The target was a DUF6630 domain-containing protein from an unclassified Anaerotruncus.

Target sequence: MTEEARLQILEQIAGIITGDDQRAMEEVRLCTREPQVYQQQYCGRYRERGIDLPDAAGNDLQWLGVADILIEHGYAAERDWKDEKEDFIYFLSQLRPFAALGLSIQEDELDEDDGIDAWCEILARQWSAEKVRVADFGIDSDSYVLFLAGEEQLSALQKLAKQIGQWIT

Starting minibinder sequence: MLTPEERAEYERLRDNLDSLDIAALRRLMELIDRDREFYNRNAPREVRRAFRQGEGAEQHRLYFAAKRLLRKKERQ

Predicted starting complex, target first:
């Protein structure tokens, strides 16, 4: 795969998730097309992940950059694997697409003693008519980077991510 | 990373999950939490990915199983 093809896939993924939000995509193009500028300008985002630049741990800094952009612009929420039910609900409900898609959460069906995987399965059932589910922008961390996607969009996103050695689930 | 002693302790607790008292359940959850935190902080990306697909997945399931047992015992 050429470098140009990889960058286009990265931009396509972000475009689908953000609905081509102009401000988010300006940062995405900086991250993909001028990675040294993005990393210098947003080095604080990497530092919050414990990554000192230049990175020695083999992280995909452009993939992580897109994750951070999604979070910053309200398209994703990063949640610890041990998240509490009420916090999971709150941060998911604050995502920009949540209101735009007309979603609601029947909280009594979520067991507070479960985790994010179980809660997301329940929400997929609650939202079966809308054909929307919670997806995870995989960063190989104990944190989930959660976003909302239509089922057909998610299928496309999973195929795109796989082409560049990444995971969306 | 769990020390060899902690690894042995983890395996003993895991293998006897249904007989653990409250303190043992909390200890099991603590060992899982520390081991996962070590990998999350210290391992290269490909190692973290392999861990989450293998032993890390087992630890995830076990953590929540232990939590449910702990909550049940606390209600008694």
């Amino acid at each position: 795969m050429t470098e140009e093809a990889r960058l286009q896939i990265l931009e396509q993924i972000a475009g689908i998730i953000t609905g081509d939000d102009q401000r988010a995509m300006e940062e995405v193009r900086l991250c993909t097309r001028e990675p040294q500028v993005y990393q210098q300008q947003y080095c604080g985002r990497y530092r919050e992940r414990g990554i000192d630049l230049p990175d020695a741990a083999g992280n995909d800094l452009q993939w992580l950059g897109v994750a951070d952009i999604l979070i910053e612009h309200g398209y994703a929420a990063e949640r610890d694997w041990k998240d509490e039910k009420e916090d999971f609900i709150y941060f998911l409900s604050q995502l920009r697409p949540f209101a735009a898609l007309g979603l609601s959460i029947q909280e009594d069906e979520l067991d507070e003693d479960d985790g994010i995987d179980a809660w997301c399965e329940i929400l997929a059932r609650q939202w079966s008519a809308e054909k929307v589910r919670v997806a995870d922008f995989g960063i190989d961390s104990d944190s989930y980077v959660l976003f909302l996607a239509g089922e057909e969009q998610l299928s496309a996103l999973q195929k795109l991510a796989k082409q560049i050695g990444q995971w969306i689930t | 990373m769990l020390t060899p002693e902690e690894r042995a302790e983890y395996e003993r607790l895991r293998d006897n999950l249904d007989s653990l008292d409250i303190a043992a359940l909390r200890r099991l959850m603590e060992l899982i939490d520390r081991d996962r935190e070590f990998y999350n902080r210290n391992a290269p990306r490909e190692v973290r990915r392999a861990f989450r697909q293998g032993e890390g997945a087992e630890q995830h399931r076990l953590y929540f199983a232990a939590k449910r047992l702990l909550r049940k015992k606390e209600r008694q």

All structures and effects described here were computed predictions, and none was measured experimentally.

## Mutant N40D/R41K

The N40D/R41K substitutions, in the binder's second helix, were predicted to enhance affinity for the target and were carried forward. D40 kept the asparagine's hydrogen bonds to target S141 and the backbone of target D142, and added packing against S141, although it placed a negative charge near D142. Neither arginine nor lysine at position 41 made a lasting contact. The closer fit may have outweighed the repulsion, but neither mutation was tested alone.

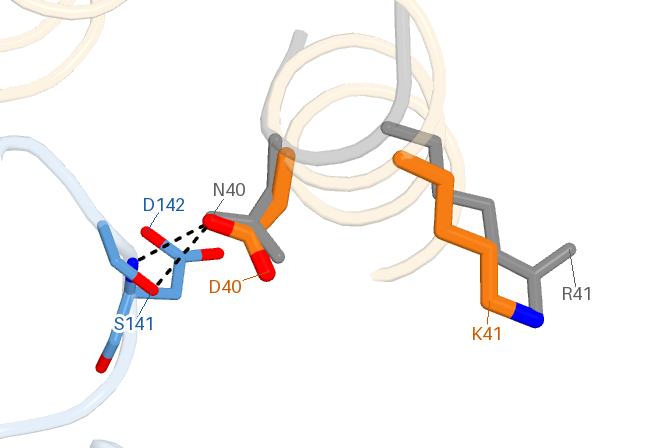
N40D/R41K beside target S141 and D142, with old side chains in gray, new ones in orange and target residues in blue. These views use one predicted model apiece and draw its polar contacts as dashes; the text goes by what most predictions agree on, which may be fewer bonds.

## Mutant R36L

Compared with the best design so far, the binder carrying R36L showed essentially no change in predicted affinity, and the mutation was not kept. In helix 2, R36 had rested against target W81 and formed a salt bridge with target D142. Leucine preserved only the W81 contact. Binder R52 also lost its bridge to D142, while new packing appeared elsewhere, suggesting that ion pairing with D142 was dispensable or could be compensated.

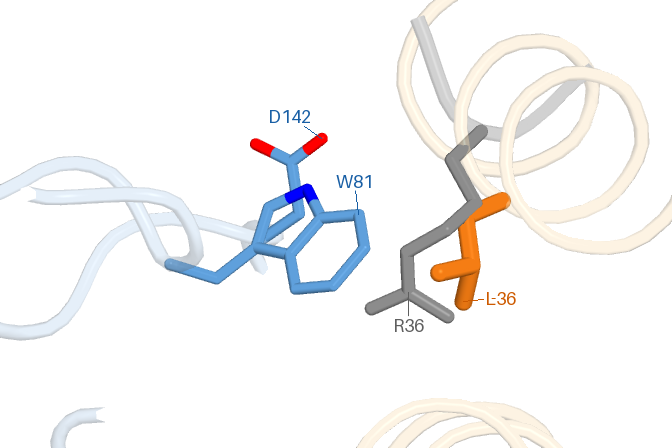
R36L with target W81 and D142.

## Mutant I32F

The I32F mutant was predicted to keep about the same affinity as the best design so far and was set aside. I32, in helix 2, had only grazed target W81, whereas the larger phenylalanine packed against it. Elsewhere, binder R52 exchanged its salt bridge with target D142 for one with D136, and binder R68 lost its bridge to target D111. Gains and losses may have cancelled.

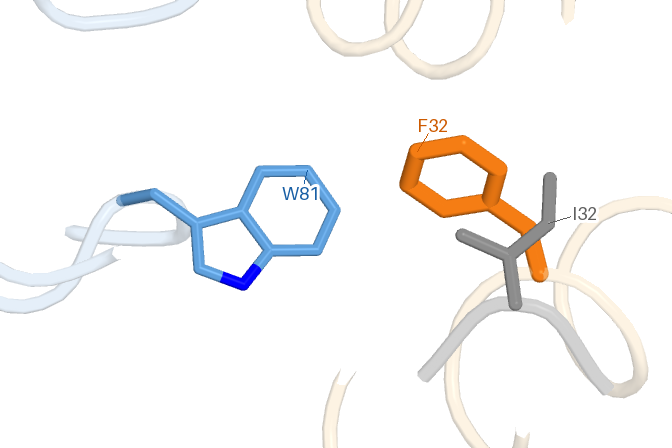
I32F beside target W81.

## Mutant I32M

With I32M on the binder, computed affinity decreased sharply relative to the best design so far. The flexible methionine made no persistent contact with the target, where isoleucine had at least brushed target W81. Losing so marginal a contact did not explain the size of the effect.

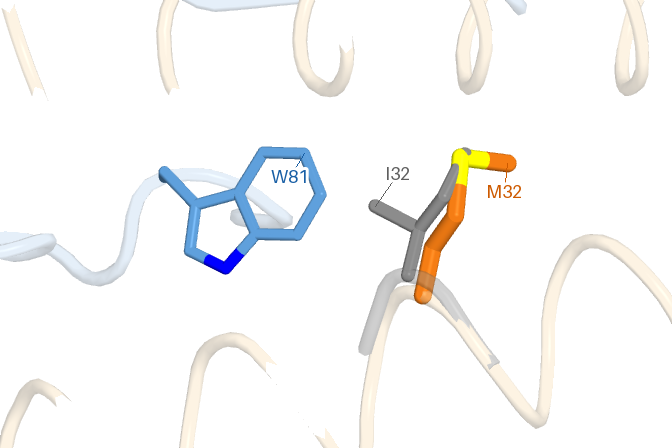
I32M and target W81.

## Mutant I32L/Y63N

Modeling suggested that I32L/Y63N greatly loosened binding compared with the best design so far. The mutant could not be placed reliably on the target, so its contacts were unknown. Y63, in helix 3, had lain against target W81 and K82, offering a broad aromatic face that a small, polar asparagine could hardly replace. Its loss was a plausible cause, but I32M had shown that position 32 could also be sensitive.

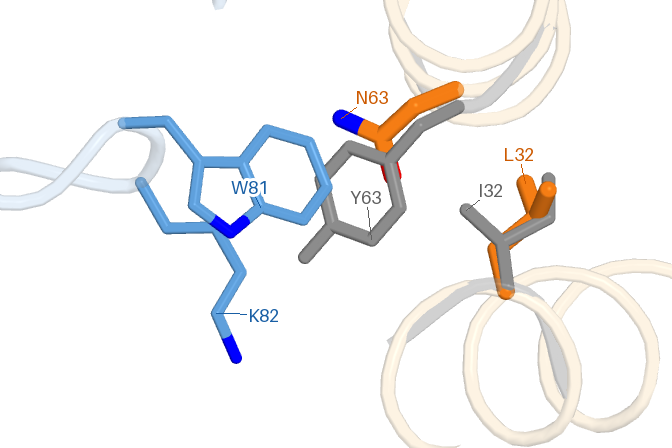
I32L/Y63N superimposed on the earlier design's pose, with target W81 and K82.

## Mutant R48K

After R48K, the modeled interface was plausibly less stable than that of the best design so far. In helix 3, R48 had both packed against target D140 and hydrogen-bonded to its backbone. Lysine retained the positive charge and the hydrogen bond but lost the packing, suggesting that the broad, flat guanidinium group of arginine contributed through its shape as well as its charge.

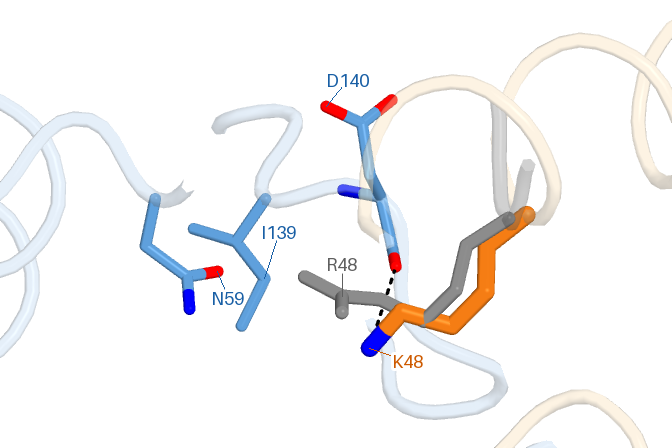
R48K among target N59, I139 and D140.

## Mutant R71E

The R71E substitution was predicted to reduce affinity severely relative to the best design so far. R71, in helix 3, had formed a salt bridge with D113 in an acidic loop of the target. Glutamate, probably repelled by that loop, found no stable partner. The binder shifted, its K67 pairing with target E84, while the hydrogen bond from D40 to target S141 and the salt bridge from R49 to target D140 disappeared. A local charge reversal thus disturbed distant contacts.

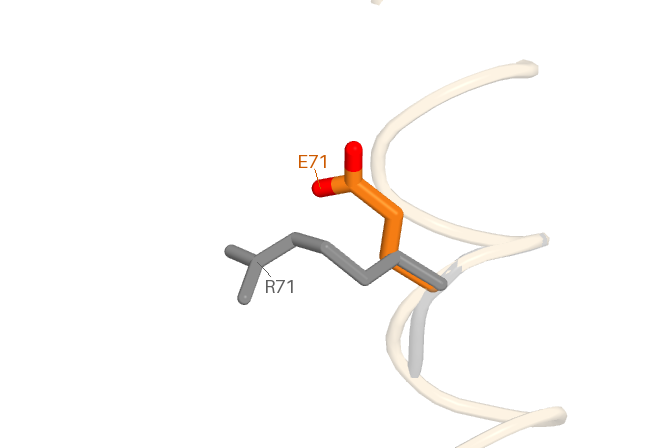
R71E with the old binder superimposed on the new pose and no target residue near enough to draw.

## Mutant R45S

In comparison to the best design so far, the binder carrying R45S showed a loss of predicted affinity. R45, in helix 3, had packed against target D140 and formed a salt bridge with it. Serine still hydrogen-bonded to D140, but a short, neutral side chain apparently could not make up for the lost charge pairing and contact surface.

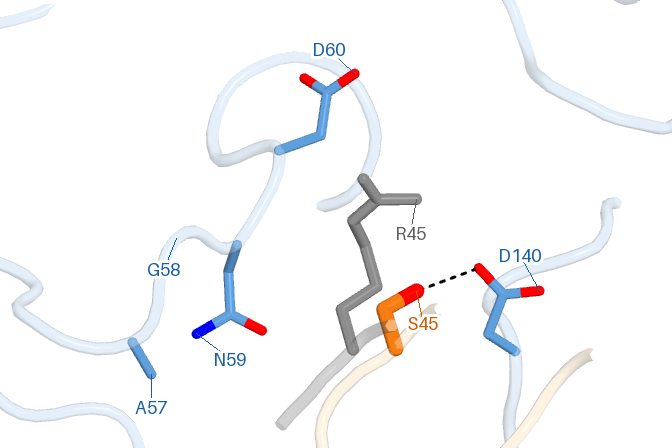
R45S with target G58, N59, D60 and D140.

## Mutant R49S

The R49S mutant was predicted to lose affinity relative to the best design so far. One helical turn beyond R45, binder R49 had also packed and formed an ion pair with target D140, while hydrogen-bonding to the backbone of target G165. Serine offered only a hydrogen bond to D140. Together, the serine mutants suggested that these arginines were not redundant, despite sharing a partner.

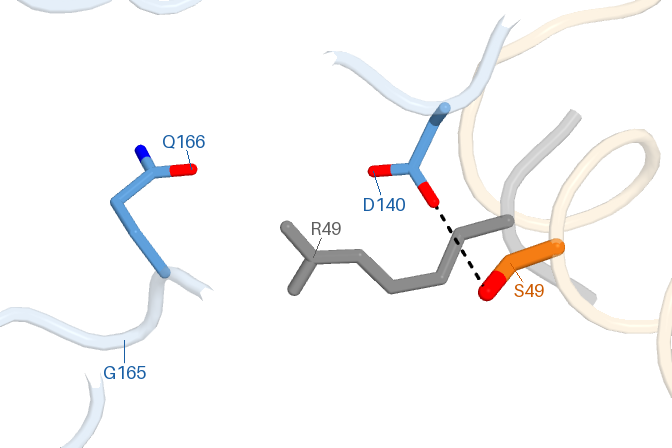
R49S with target D140, G165 and Q166.

## Mutant E37R/R48K

With E37R/R48K on the binder, predicted affinity decreased relative to the best design so far. E37, in helix 2, had made only glancing contact with target D142, and its replacement brought a positive charge near target K82. K48 again held the backbone of target D140 without the arginine's packing. Because R48K alone had already been unfavorable, any added cost of E37R was uncertain.

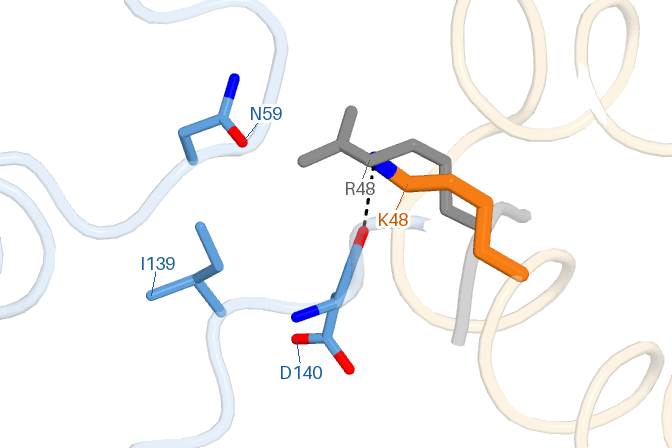
The R48K mutation of this pair, with target N59, I139 and D140.

## Mutant I32W/D40H

The modeled complex suggested that I32W/D40H greatly loosened binding versus the best design so far. In helix 2, the new tryptophan packed against target W81. H40 still touched target S141 but lost the aspartate's hydrogen bonds to S141 and the D142 backbone. Binder R52 and R68 rearranged much as they had with the neutral I32F. The lost hydrogen bonds or the tryptophan's bulk might have mattered, but their effects could not be separated.

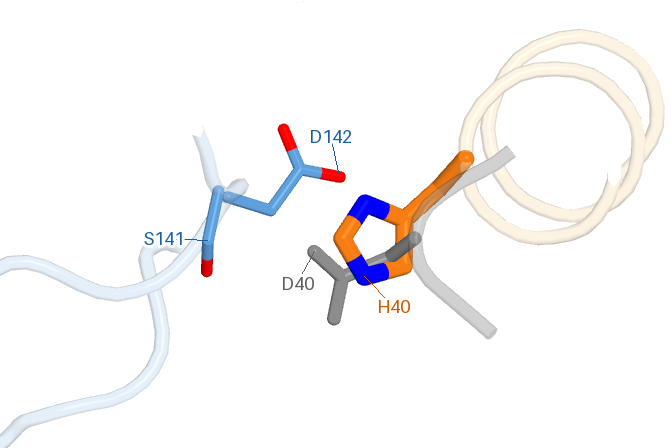
The D40H mutation of this pair, with target S141 and D142.

## Mutant H60D

After H60D, the predicted interface was plausibly more stable, and this mutant became the best design so far. H60, in helix 3, had leaned on target W81 and hydrogen-bonded to target Y144. Aspartate kept the W81 contact, gave up the hydrogen bond and sat near the similarly charged target D117. These local changes did not explain the improvement, although new packing between binder R68 and target D113 may have contributed.

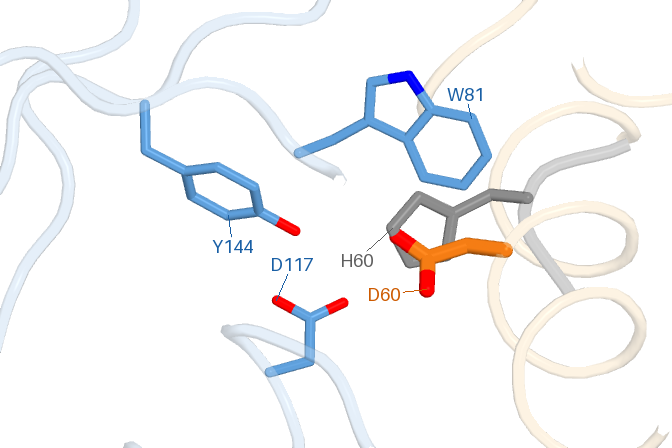
H60D with target W81, D117 and Y144.

## Mutant D33K

The D33K substitution greatly reduced computed affinity relative to the best design so far. In helix 2, D33 had formed a salt bridge with target K82. Lysine still lay against K82 but replaced an attractive pairing with like charges, and a new bridge between binder R75 and target E112 evidently did not compensate. Although much of the target site was acidic, this spot appeared to need a negative partner.

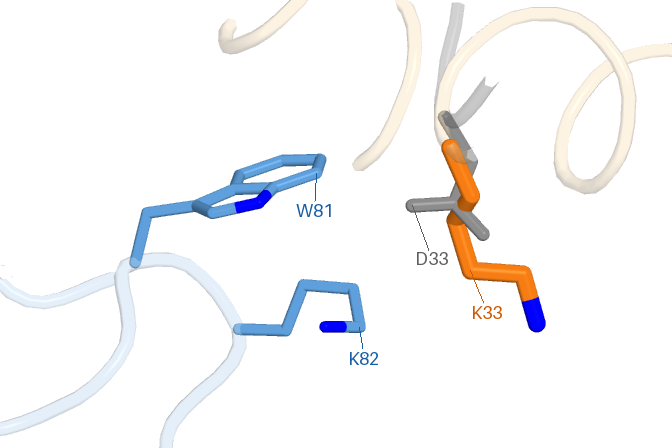
D33K beside target W81 and K82.

## Mutant Q53F

Compared with the best design so far, the binder carrying Q53F showed a gain in predicted affinity, and the mutation joined N40D/R41K/H60D. Q53, in helix 3, had scarcely reached target W167, whereas phenylalanine packed against both W167 and T169. Burying nonpolar surface against the tryptophan probably outweighed the losses elsewhere, which included the salt bridge from binder R36 to target D142 and the hydrogen bond from binder D40 to target S141.

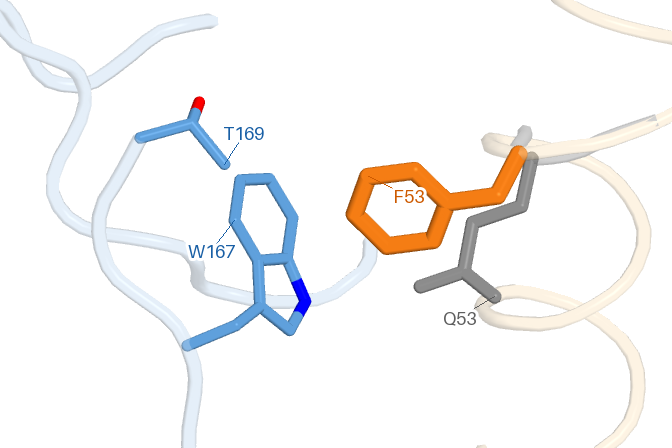
Q53F with target W167 and T169.

## Mutant K67T/R68N

The K67T/R68N mutant was predicted to lose much of the affinity of the best design so far. In helix 3, both original residues had touched target D113, and R68 had formed a salt bridge with target D114. No dependable binding geometry emerged for the mutant. Shorter, neutral side chains presumably weakened the attraction to the acidic loop, though the share of each mutation was unknown.

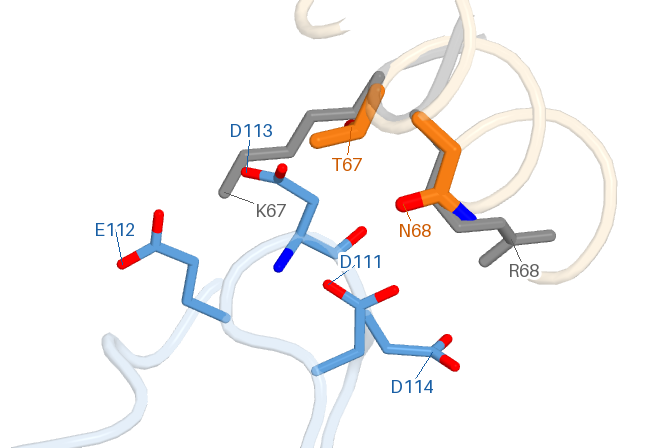
K67T/R68N superimposed on the earlier design's pose, with target D111, E112, D113 and D114.

## Mutant D40Y

With D40Y on the binder, computed affinity roughly matched that of the best design so far, and aspartate was retained. Tyrosine gave up the hydrogen bond to the backbone of target D142, but it removed the neighboring like charge and spread across target D140, S141 and D142. The exchange seemed about even, indicating that neither a negative charge nor that hydrogen bond was essential at position 40.

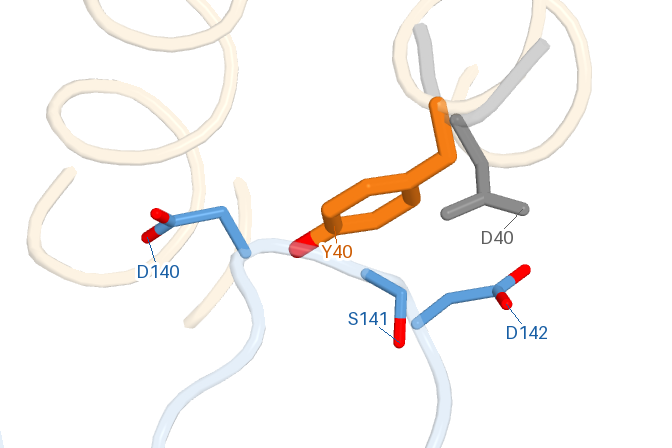
D40Y with target D140, S141 and D142.

## Mutant D40W/R71Y

The modeled complex suggested that D40W/R71Y loosened binding versus the best design so far. W40 covered the same target residues as the tolerated tyrosine had, while Y71 stayed against target D113 but could not form a salt bridge. That missing bridge was a reasonable suspect, consistent with R71E. However, binder D33 and R48 also lost packing, and a cost from the bulky tryptophan could not be excluded.

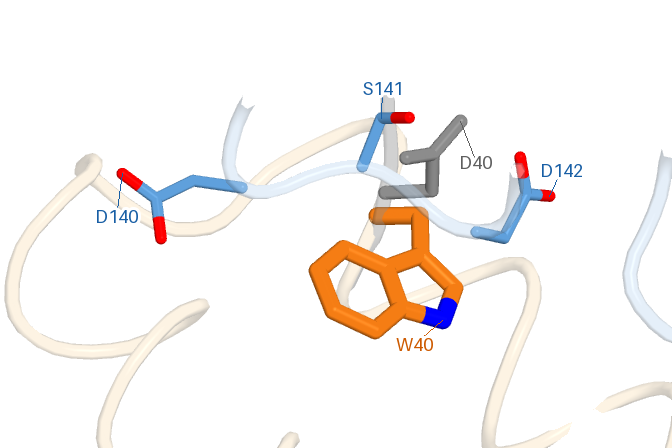
The D40W mutation of this pair, with target D140, S141 and D142.

## Mutant R45Y/R48H

After R45Y/R48H, the predicted interface was plausibly far less stable than that of the best design so far. Y45 packed against target D140 and hydrogen-bonded to target Q166, while H48 touched target D140 and S141. Gone were the salt bridge from R45 and the backbone hydrogen bond from R48, both to D140. In keeping with the single mutants at these positions, the rings appeared to be poor substitutes for arginine's combination of charge, hydrogen bonding and packing.

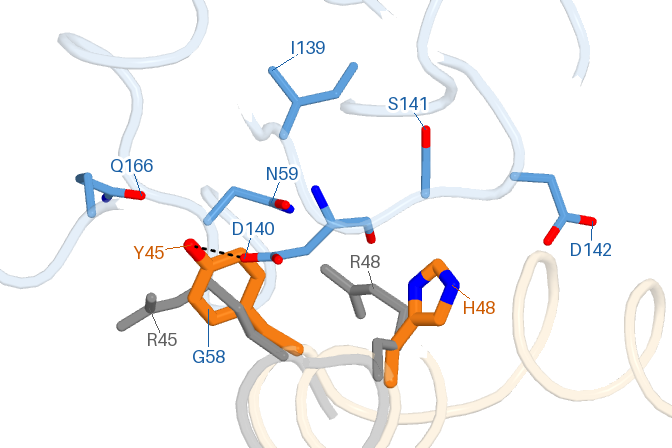
R45Y/R48H with target residues including N59, D140, S141 and Q166.

## What the predictions favored

The best design overall carried N40D/R41K/Q53F/H60D. Its interface was modeled with confidence, and it was predicted to bind far better than the starting design.

Final sequence: MLTPEERAEYERLRDNLDSLDIAALRRLMELIDRDREFYDKNAPREVRRAFRFGEGAEQDRLYFAAKRLLRKKERQ

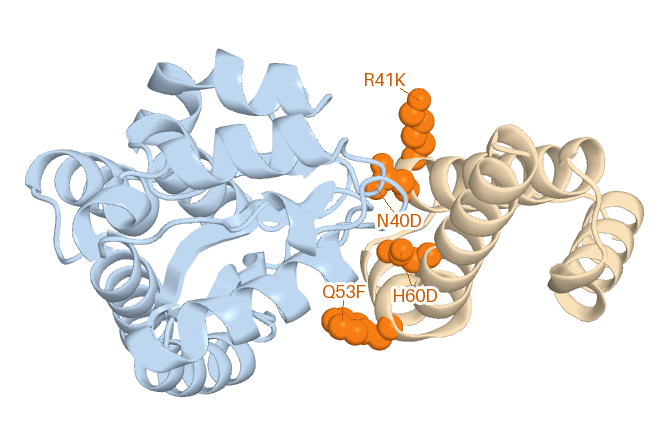
The whole final complex, with the target in pale blue, the binder in pale orange and the N40D/R41K/Q53F/H60D side chains as orange spheres.

The predictions favored long, positive side chains along binder helix 3, facing the target's acidic loops. Arginines at 45, 48 and 49 gathered around target D140, while K67, R68 and R71 engaged the loop bearing target D113 and D114. Target K82 called for the opposite charge, supplied by binder D33. Aromatic residues suited the target's tryptophans, with F53 against W167 and with Y63 and F64 against W81, although Y63 was changed only in a pair and F64 was never varied.

Other binder positions were more permissive. Leucine served about as well as arginine at 36, and tyrosine about as well as aspartate at 40. Aspartate was preferred to histidine at 60, for reasons the contacts left unclear.

The predictions argued against reversing the charge at 33 or 71, neutralizing 67 and 68 together, or replacing the arginines around target D140, even with lysine at 48. Position 32 tolerated phenylalanine but not methionine, and added packing there brought no predicted gain.